Designing a minibinder against RelE

A tyrosine next to the C terminus of RelE, a bacterial mRNA interferase, lies at a site rich in arginine and lysine. The designs below are variants of a helical, 93-residue minibinder directed at that site. All structures and outcomes here are computed predictions, untested by experiment.

Target sequence: MSYRINIEKTAVKKLKKLPQLEQKRIGKKLRELEQNPRPRDCKKLKGETNLYRIRSGNYRVIYSIQDAELIVLVIRVGHRSSIYE

Starting binder: DEEEELNKIDDLAIEFDFALRRYKRALRRGDRRRARRYRRLLLEIMRELVEKGLPEGMADHVERALRRVDPELYRILKPSFREAVRRYRRRIQ

The predicted pose of the binder on its target:
Amino acid sequence: MSYRINIEKTAVKKLKKLPQLEQKRIGKKLRELEQNPRPRDCKKLKGETNLYRIRSGNYRVIYSIQDAELIVLVIRVGHRSSIYE
Amino acid sequence: DEEEELNKIDDLAIEFDFALRRYKRALRRGDRRRARRYRRLLLEIMRELVEKGLPEGMADHVERALRRVDPELYRILKPSFREAVRRYRRRIQ
Repeated sequence: MSYRINIEKTAVKKLKKLPQLEQKRIGKKLRELEQNPRPRDCKKLKGETNLYRIRSGNYRVIYSIQDAELIVLVIRVGHRSSIYE
Repeated sequence: DEEEELNKIDDLAIEFDFALRRYKRALRRGDRRRARRYRRLLLEIMRELVEKGLPEGMADHVERALRRVDPELYRILKPSFREAVRRYRRRIQ
């Protein structure tokens, strides 16, 4: 079963500004979500039933899962020191 | 391990930020039920932050965001932020 990865505009902009190596690492993790949107290293965030976080080194990716539509929507990408700005 | 604890603190700060955004939206819309729910969630997350400790730089950032959204709730929680910073300093010293 395969999920489609959609990325919100603001997250695309943040992702493109990251170092090439981090873009590649995050891209690999996003492709893995296509096959399994809830990997072992994900965390479901409090207060929302469908928001999750994965990590790539010092970077965080926040996404939602729409199981009925087989969609993963990437909402936020950022360095751990600034993800909550 | 220290890195894993910092990861847990990061996760709590992210959860606080998303809860705060929802709280702000509920306040703007006059949605009292949702505002009360998100206010309780902010308090729950704050208790966990106090327990684990919070680096001063992160605390400053979160405090400014809260103060802009709800100055009264900020005043109530200010001692908790101070305690969280104090516990973090004790743990790394």

Each design mutates the reference, meaning the best binder so far, and is compared with it. Mutations carry forward only when a design becomes the new reference.

Problem: Binder E15, in helix 1, rests against target L45 and K46 and hydrogen-bonds to the K46 backbone. What does E15Q do?

Solution: Predicted affinity is lower. Glutamine keeps those contacts, although binder L41 leaves target K46. Losing a negative charge beside a lysine is the likely cost.

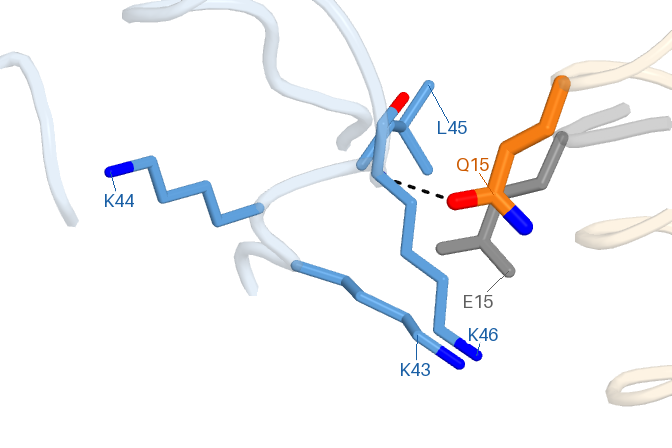
E15Q with target K43, K44, L45 and K46, showing the old side chain in gray, the new in orange and target residues in blue. Here and below, any dashes link polar atoms that lie close in one sampled model; a bond that most other predictions lack is treated as absent in the text.

Problem: Binder L12 grazes target K46, while binder H61, in helix 3, lies against target Y84 and E85. How do L12E and H61Y fare together?

Solution: The modelled interface deteriorates sharply. The new glutamate forms a salt bridge with K46, and the tyrosine adds backbone hydrogen bonds to Y84 and E85. These favorable-looking contacts do not explain the loss.

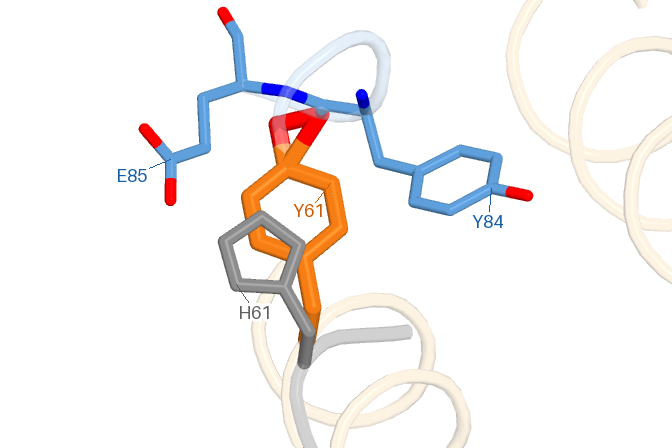
H61Y beside target Y84 and E85.

Problem: Binder E4, early in helix 1, only brushes target R55. What follows from shortening it with E4D?

Solution: Predicted affinity is about the same. Aspartate makes no lasting target contact, suggesting that the original one contributes little.

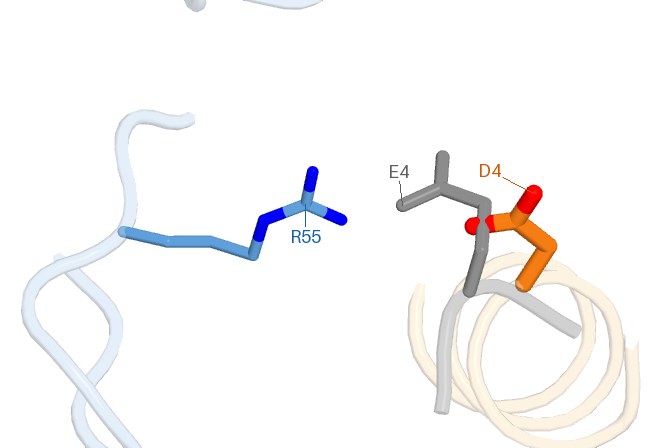
E4D with target R55.

Problem: What if E4S removes the charge from that same binder position, at the fringe of target R55?

Solution: The modelled interface is essentially unchanged. Serine also finds no steady partner, so an acid seems unnecessary here.

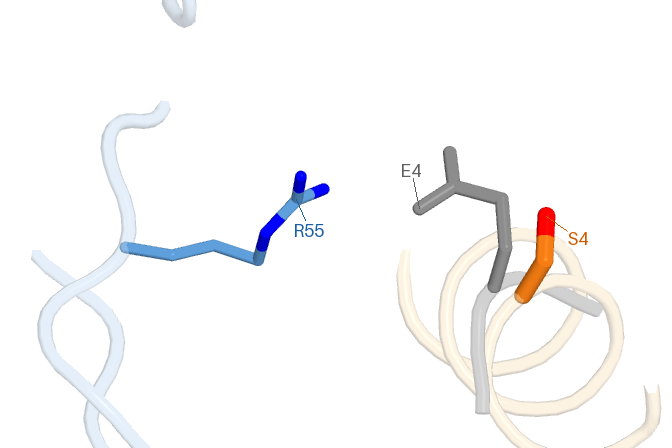
E4S with target R55.

Problem: Binder D11, in helix 1, leans on target K43 and forms a salt bridge with target R53. What is the effect of D11E?

Solution: It is predicted to destabilize the complex greatly, and the binder can no longer be placed reliably. Since the charge is preserved, the extra methylene probably spoils a close geometric fit.

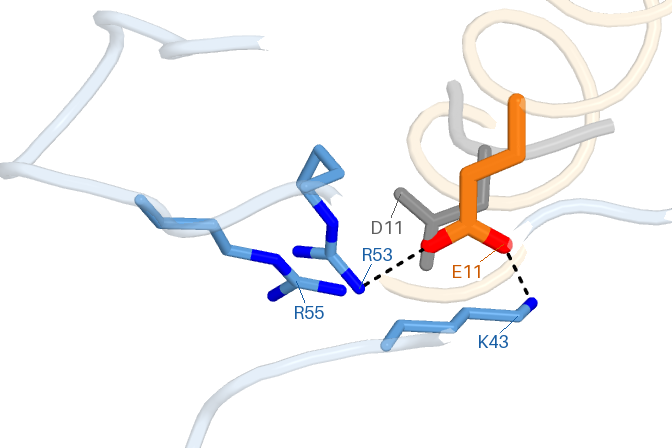
D11E with target K43, R53 and R55.

Problem: How does L12E fare alone, replacing the helix 1 leucine that skims target K46?

Solution: Predicted affinity is lower. The glutamate merely brushes target K43, and binder F18 loses contact with target R76. An added acid apparently needs the right placement. The larger loss in the earlier pair suggests that H61Y does further harm there.

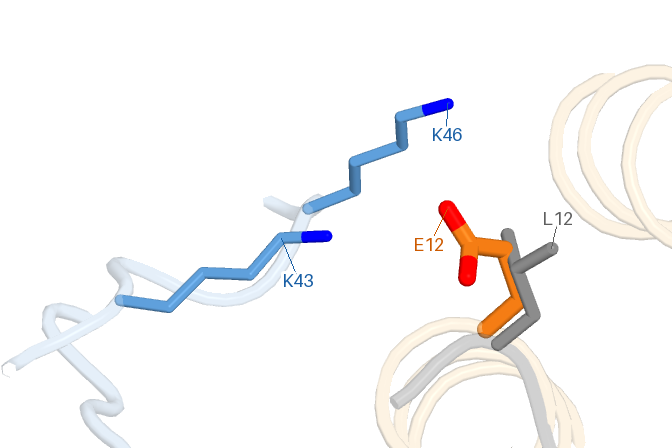
L12E with target K43 and K46.

Problem: The binder's E48, in helix 2, makes a salt bridge to target K46. What does the charge reversal E48K do?

Solution: The modelled interface deteriorates. The lysine has no stable target contact, and binder L41 also parts from K46. Losing both holds on this loop residue is a plausible cause.

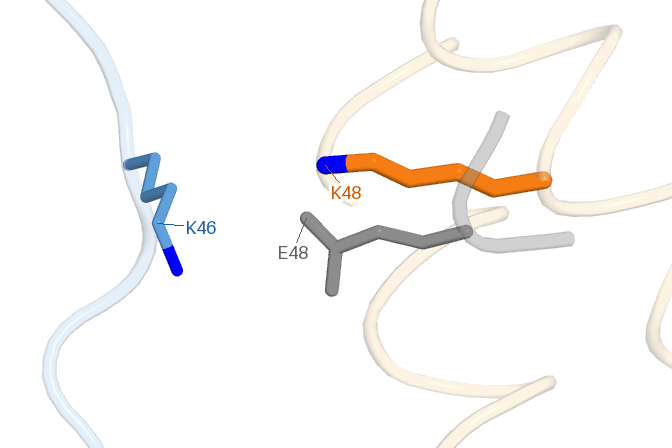
Binder E48K with target K46.

Problem: Binder Y38, in helix 2, lightly touches the target's E48. What happens with Y38L?

Solution: Predicted affinity hardly moves. Leucine makes no persistent contact, and the target's E48 switches its salt bridge from binder R22 to binder R37, while R22 settles against target T49. The exchange may be roughly even.

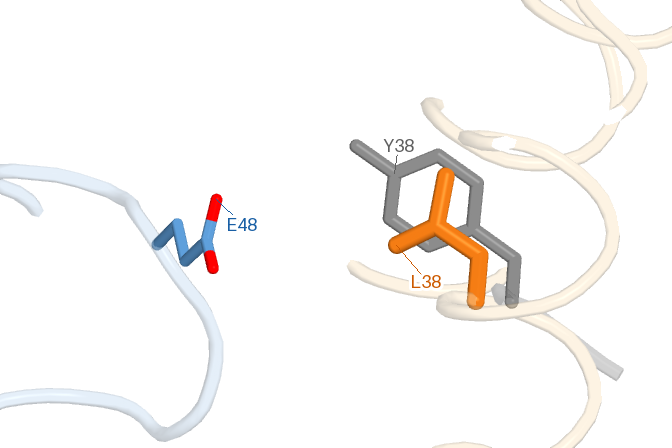
Y38L with target E48.

Problem: Binder E15 contacts target L45 and K46, including the K46 backbone. What does E15R do?

Solution: Predicted affinity is much lower, and no dependable binding arrangement emerges. A long, positive side chain is probably repelled or crowded by this lysine-rich loop.

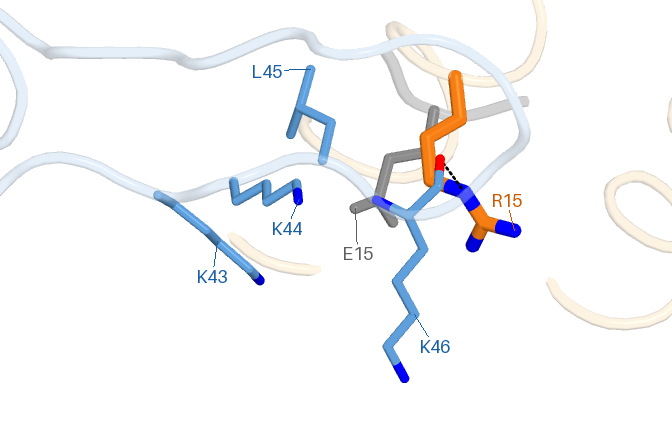
E15R with target K43, K44, L45 and K46.

Problem: In helix 1, binder D10 forms salt bridges with target R60 and R80, and binder R22 with the target's E48. What comes of D10Q plus R22H?

Solution: The pair is predicted to destabilize the complex severely, leaving the binder's position uncertain. Lost charge pairing is a likely reason, but neither mutation can be singled out.

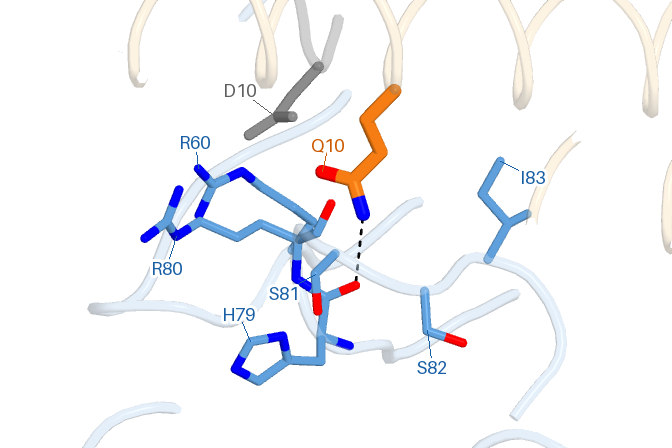
D10Q with target R60, H79, R80, S81, S82 and I83.

Problem: Binder R21, in helix 1, holds its positive charge near target R76. How does R21S fare?

Solution: The modelled interface is about as good as before. Serine has no regular partner, binder F18 reaches target I75, and binder R37 replaces R22 in pairing with the target's E48. Any repulsion from the arginine appears to cost little.

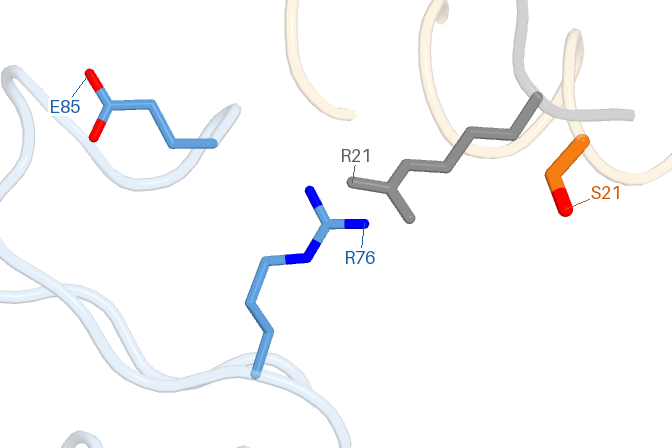
R21S with target R76 and E85.

Problem: Binder E3 pairs with target R80, while binder D11 pairs with target R53 and touches K43. What do E3T and D11Q do together?

Solution: Predicted affinity is far lower, with no trustworthy placement of the binder. Removing both acids probably weakens attraction to the arginines. The result fits the sensitivity seen with D11E, though E3T may contribute.

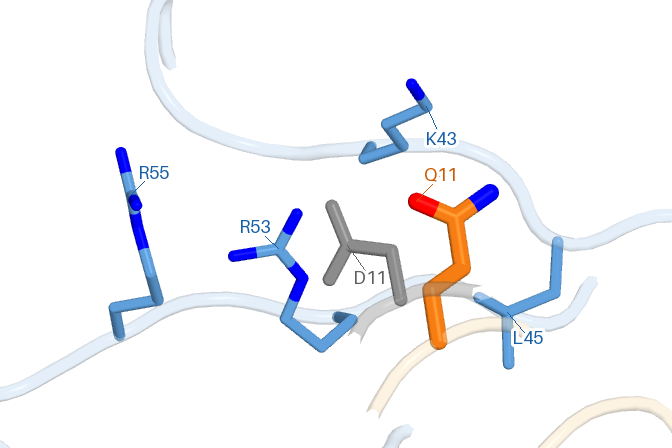
D11Q with target K43, L45, R53 and R55.

Problem: Binder D10 bridges target R60 and R80, and binder H61 rests on target Y84 and E85. What results from D10E with H61N?

Solution: Predicted affinity stays level. Glutamate retains the salt bridges, and asparagine keeps the packing while hydrogen-bonding to E85. The mutations could each be neutral, or could offset one another.

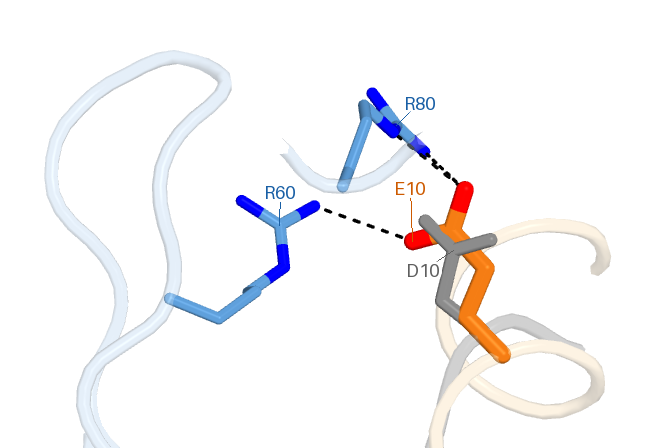
D10E with target R60 and R80.

Problem: What happens when E48W puts a large aromatic group in place of the binder glutamate paired with target K46?

Solution: The mutation is predicted to destabilize the complex. Tryptophan finds no steady contact, binder L41 leaves K46, and the target's E48 trades binder R22 for R37. As with E48K, the missing salt bridge probably matters.

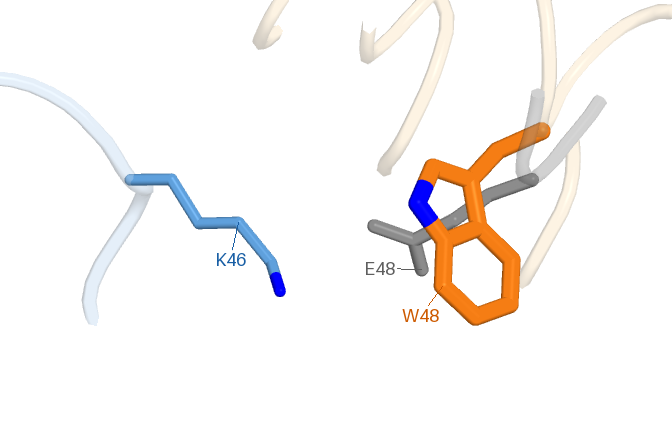
Binder E48W with target K46.

Problem: How does D10E fare alone, lengthening the binder acid that pairs with target R60 and R80?

Solution: The modelled interface improves, and this design becomes the reference. The salt bridges persist, while binder I14 gains contact with target Y84 and binder F18 with target I75. The extra reach may let helix 1 settle better. H61N apparently cancels this benefit in the earlier pair.

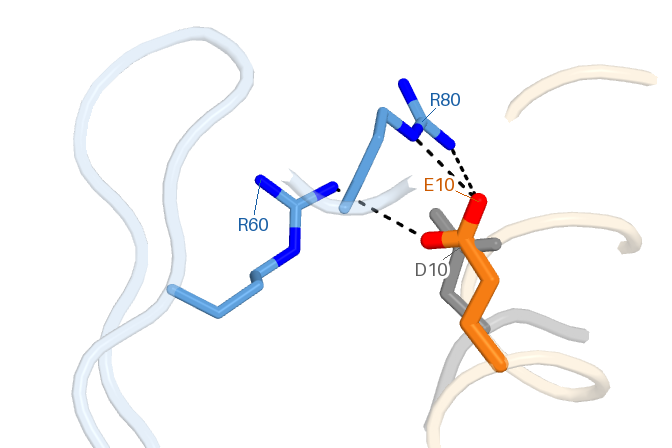
D10E with target R60 and R80.

Problem: Binder D17, in helix 1, forms a salt bridge with target R76 and lies against target Y84. What does D17E do?

Solution: Predicted affinity is lower. The salt bridge survives, but both this residue and binder I14 lose their packing against Y84. The shorter acid seems to fit better beside the tyrosine.

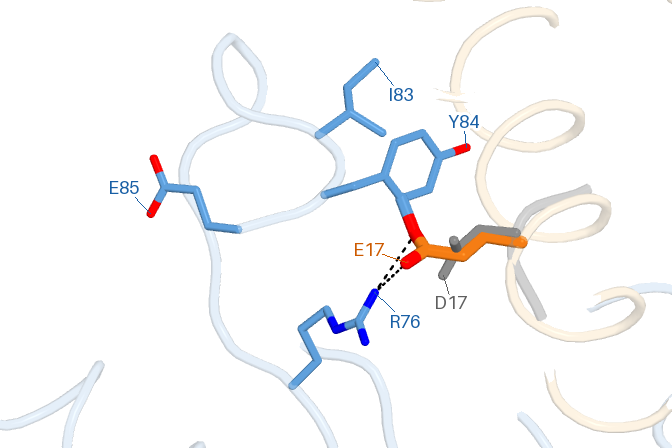
D17E with target R76, I83, Y84 and E85.

Problem: The binder's E48 pairs with target K46, and binder G57, in helix 3, just reaches target Y84. What is the effect of E48K with G57V?

Solution: The modelled interface deteriorates greatly. The lysine sits near the like charge of K46, and binder L41 touches target G47. Valine still only grazes Y84, while binder A13, I14 and D17 all lose their packing on it. Repulsion and added bulk may both contribute, but G57V is not tested alone.

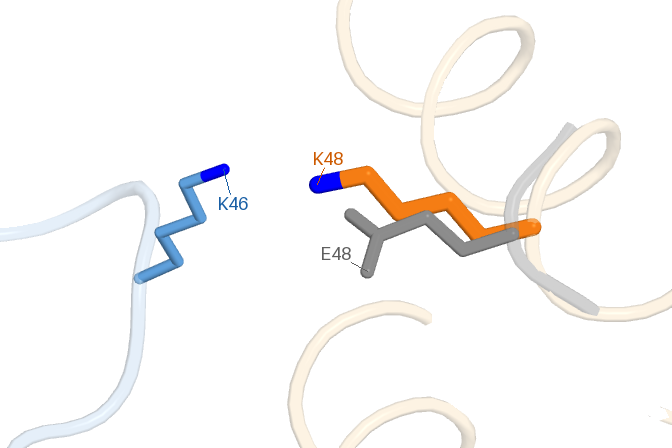
Binder E48K with target K46.

Problem: Binder N7, in helix 1, touches target R55 and hydrogen-bonds to R60 and R80. Binder H61 lies against target Y84 and E85, hydrogen-bonding to the latter. How do N7D and H61T fare?

Solution: Together they are predicted to stabilize the complex, and both join D10E in the reference. Aspartate forms salt bridges with target R53, R55 and R60, threonine keeps the packing on Y84 and E85, and binder D17 gains contact with E85. An acid among arginines is a plausible benefit, although the credit cannot be divided.

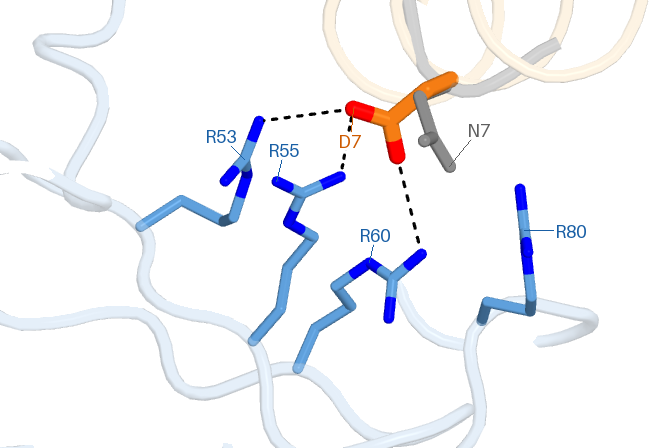
N7D with target R53, R55, R60 and R80.

Problem: Binder E15 still sits against target L45 and K46 and bonds to the K46 backbone. What does E15S do?

Solution: Predicted affinity is higher, making this the new reference. Serine keeps its packing and backbone hydrogen bond with K46. Binder D11 shifts from target K43 to L45, the binder's E48 gains packing against K46, and binder D7 loses its bridge to target R53. Small size may let the loop nestle closer, repaying the lost charge in a way that glutamine and arginine cannot.

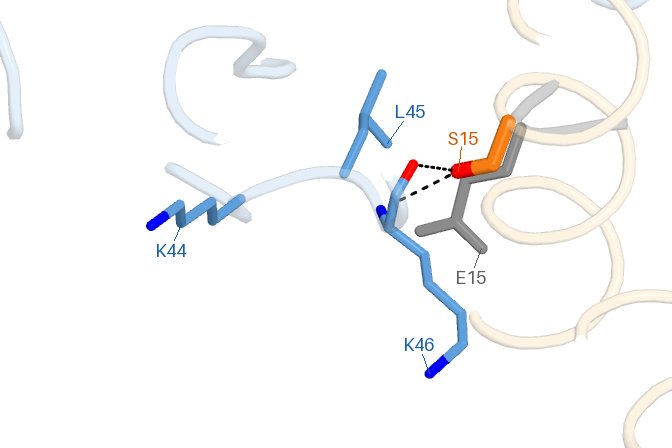
E15S with target K44, L45 and K46.

The best design carries N7D, D10E, E15S and H61T. Its predicted affinity is much higher than that of the starting binder, and its interface is modelled with confidence.

Final binder: DEEEELDKIEDLAISFDFALRRYKRALRRGDRRRARRYRRLLLEIMRELVEKGLPEGMADTVERALRRVDPELYRILKPSFREAVRRYRRRIQ

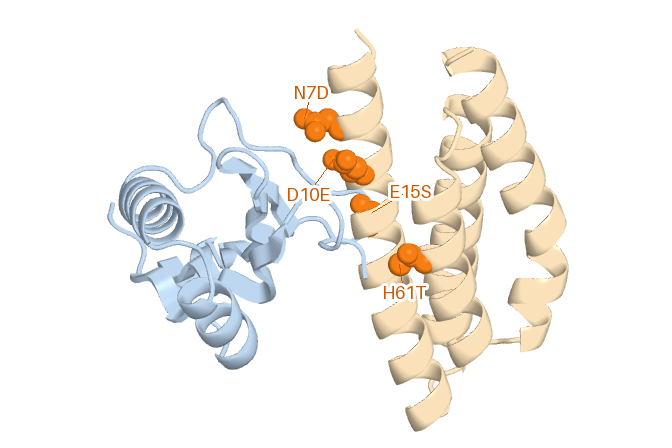
The final complex, with the target in pale blue, the binder in pale orange and side chains that differ from the start as orange spheres.

The predictions favor a binder helix that presents acids to RelE's arginines. In the final model, binder D7 meets target R55, R60 and R80, binder E3 and E10 meet R80, binder D11 meets R53, and binder D17 meets R76. Length matters along with charge: glutamate is preferred at position 10, but aspartate at 11 and 17.

Hydrophobic packing accompanies these charges. Binder I14 and F18 cover a patch including target L51, I62, I75 and I83, while binder A13, I14, M58 and T61 gather around target Y84. At target K46, the predictions favor a small hydrogen-bonding serine at binder position 15 and an acid at binder position 48.

Binder positions 4, 21 and 38 tolerate the substitutions tried. The changes to avoid are positive charges facing the target's lysine loop, glutamine at binder position 15, glutamate at 12 and, judging only from paired mutations, neutralized acids facing the arginines or added bulk beside target Y84.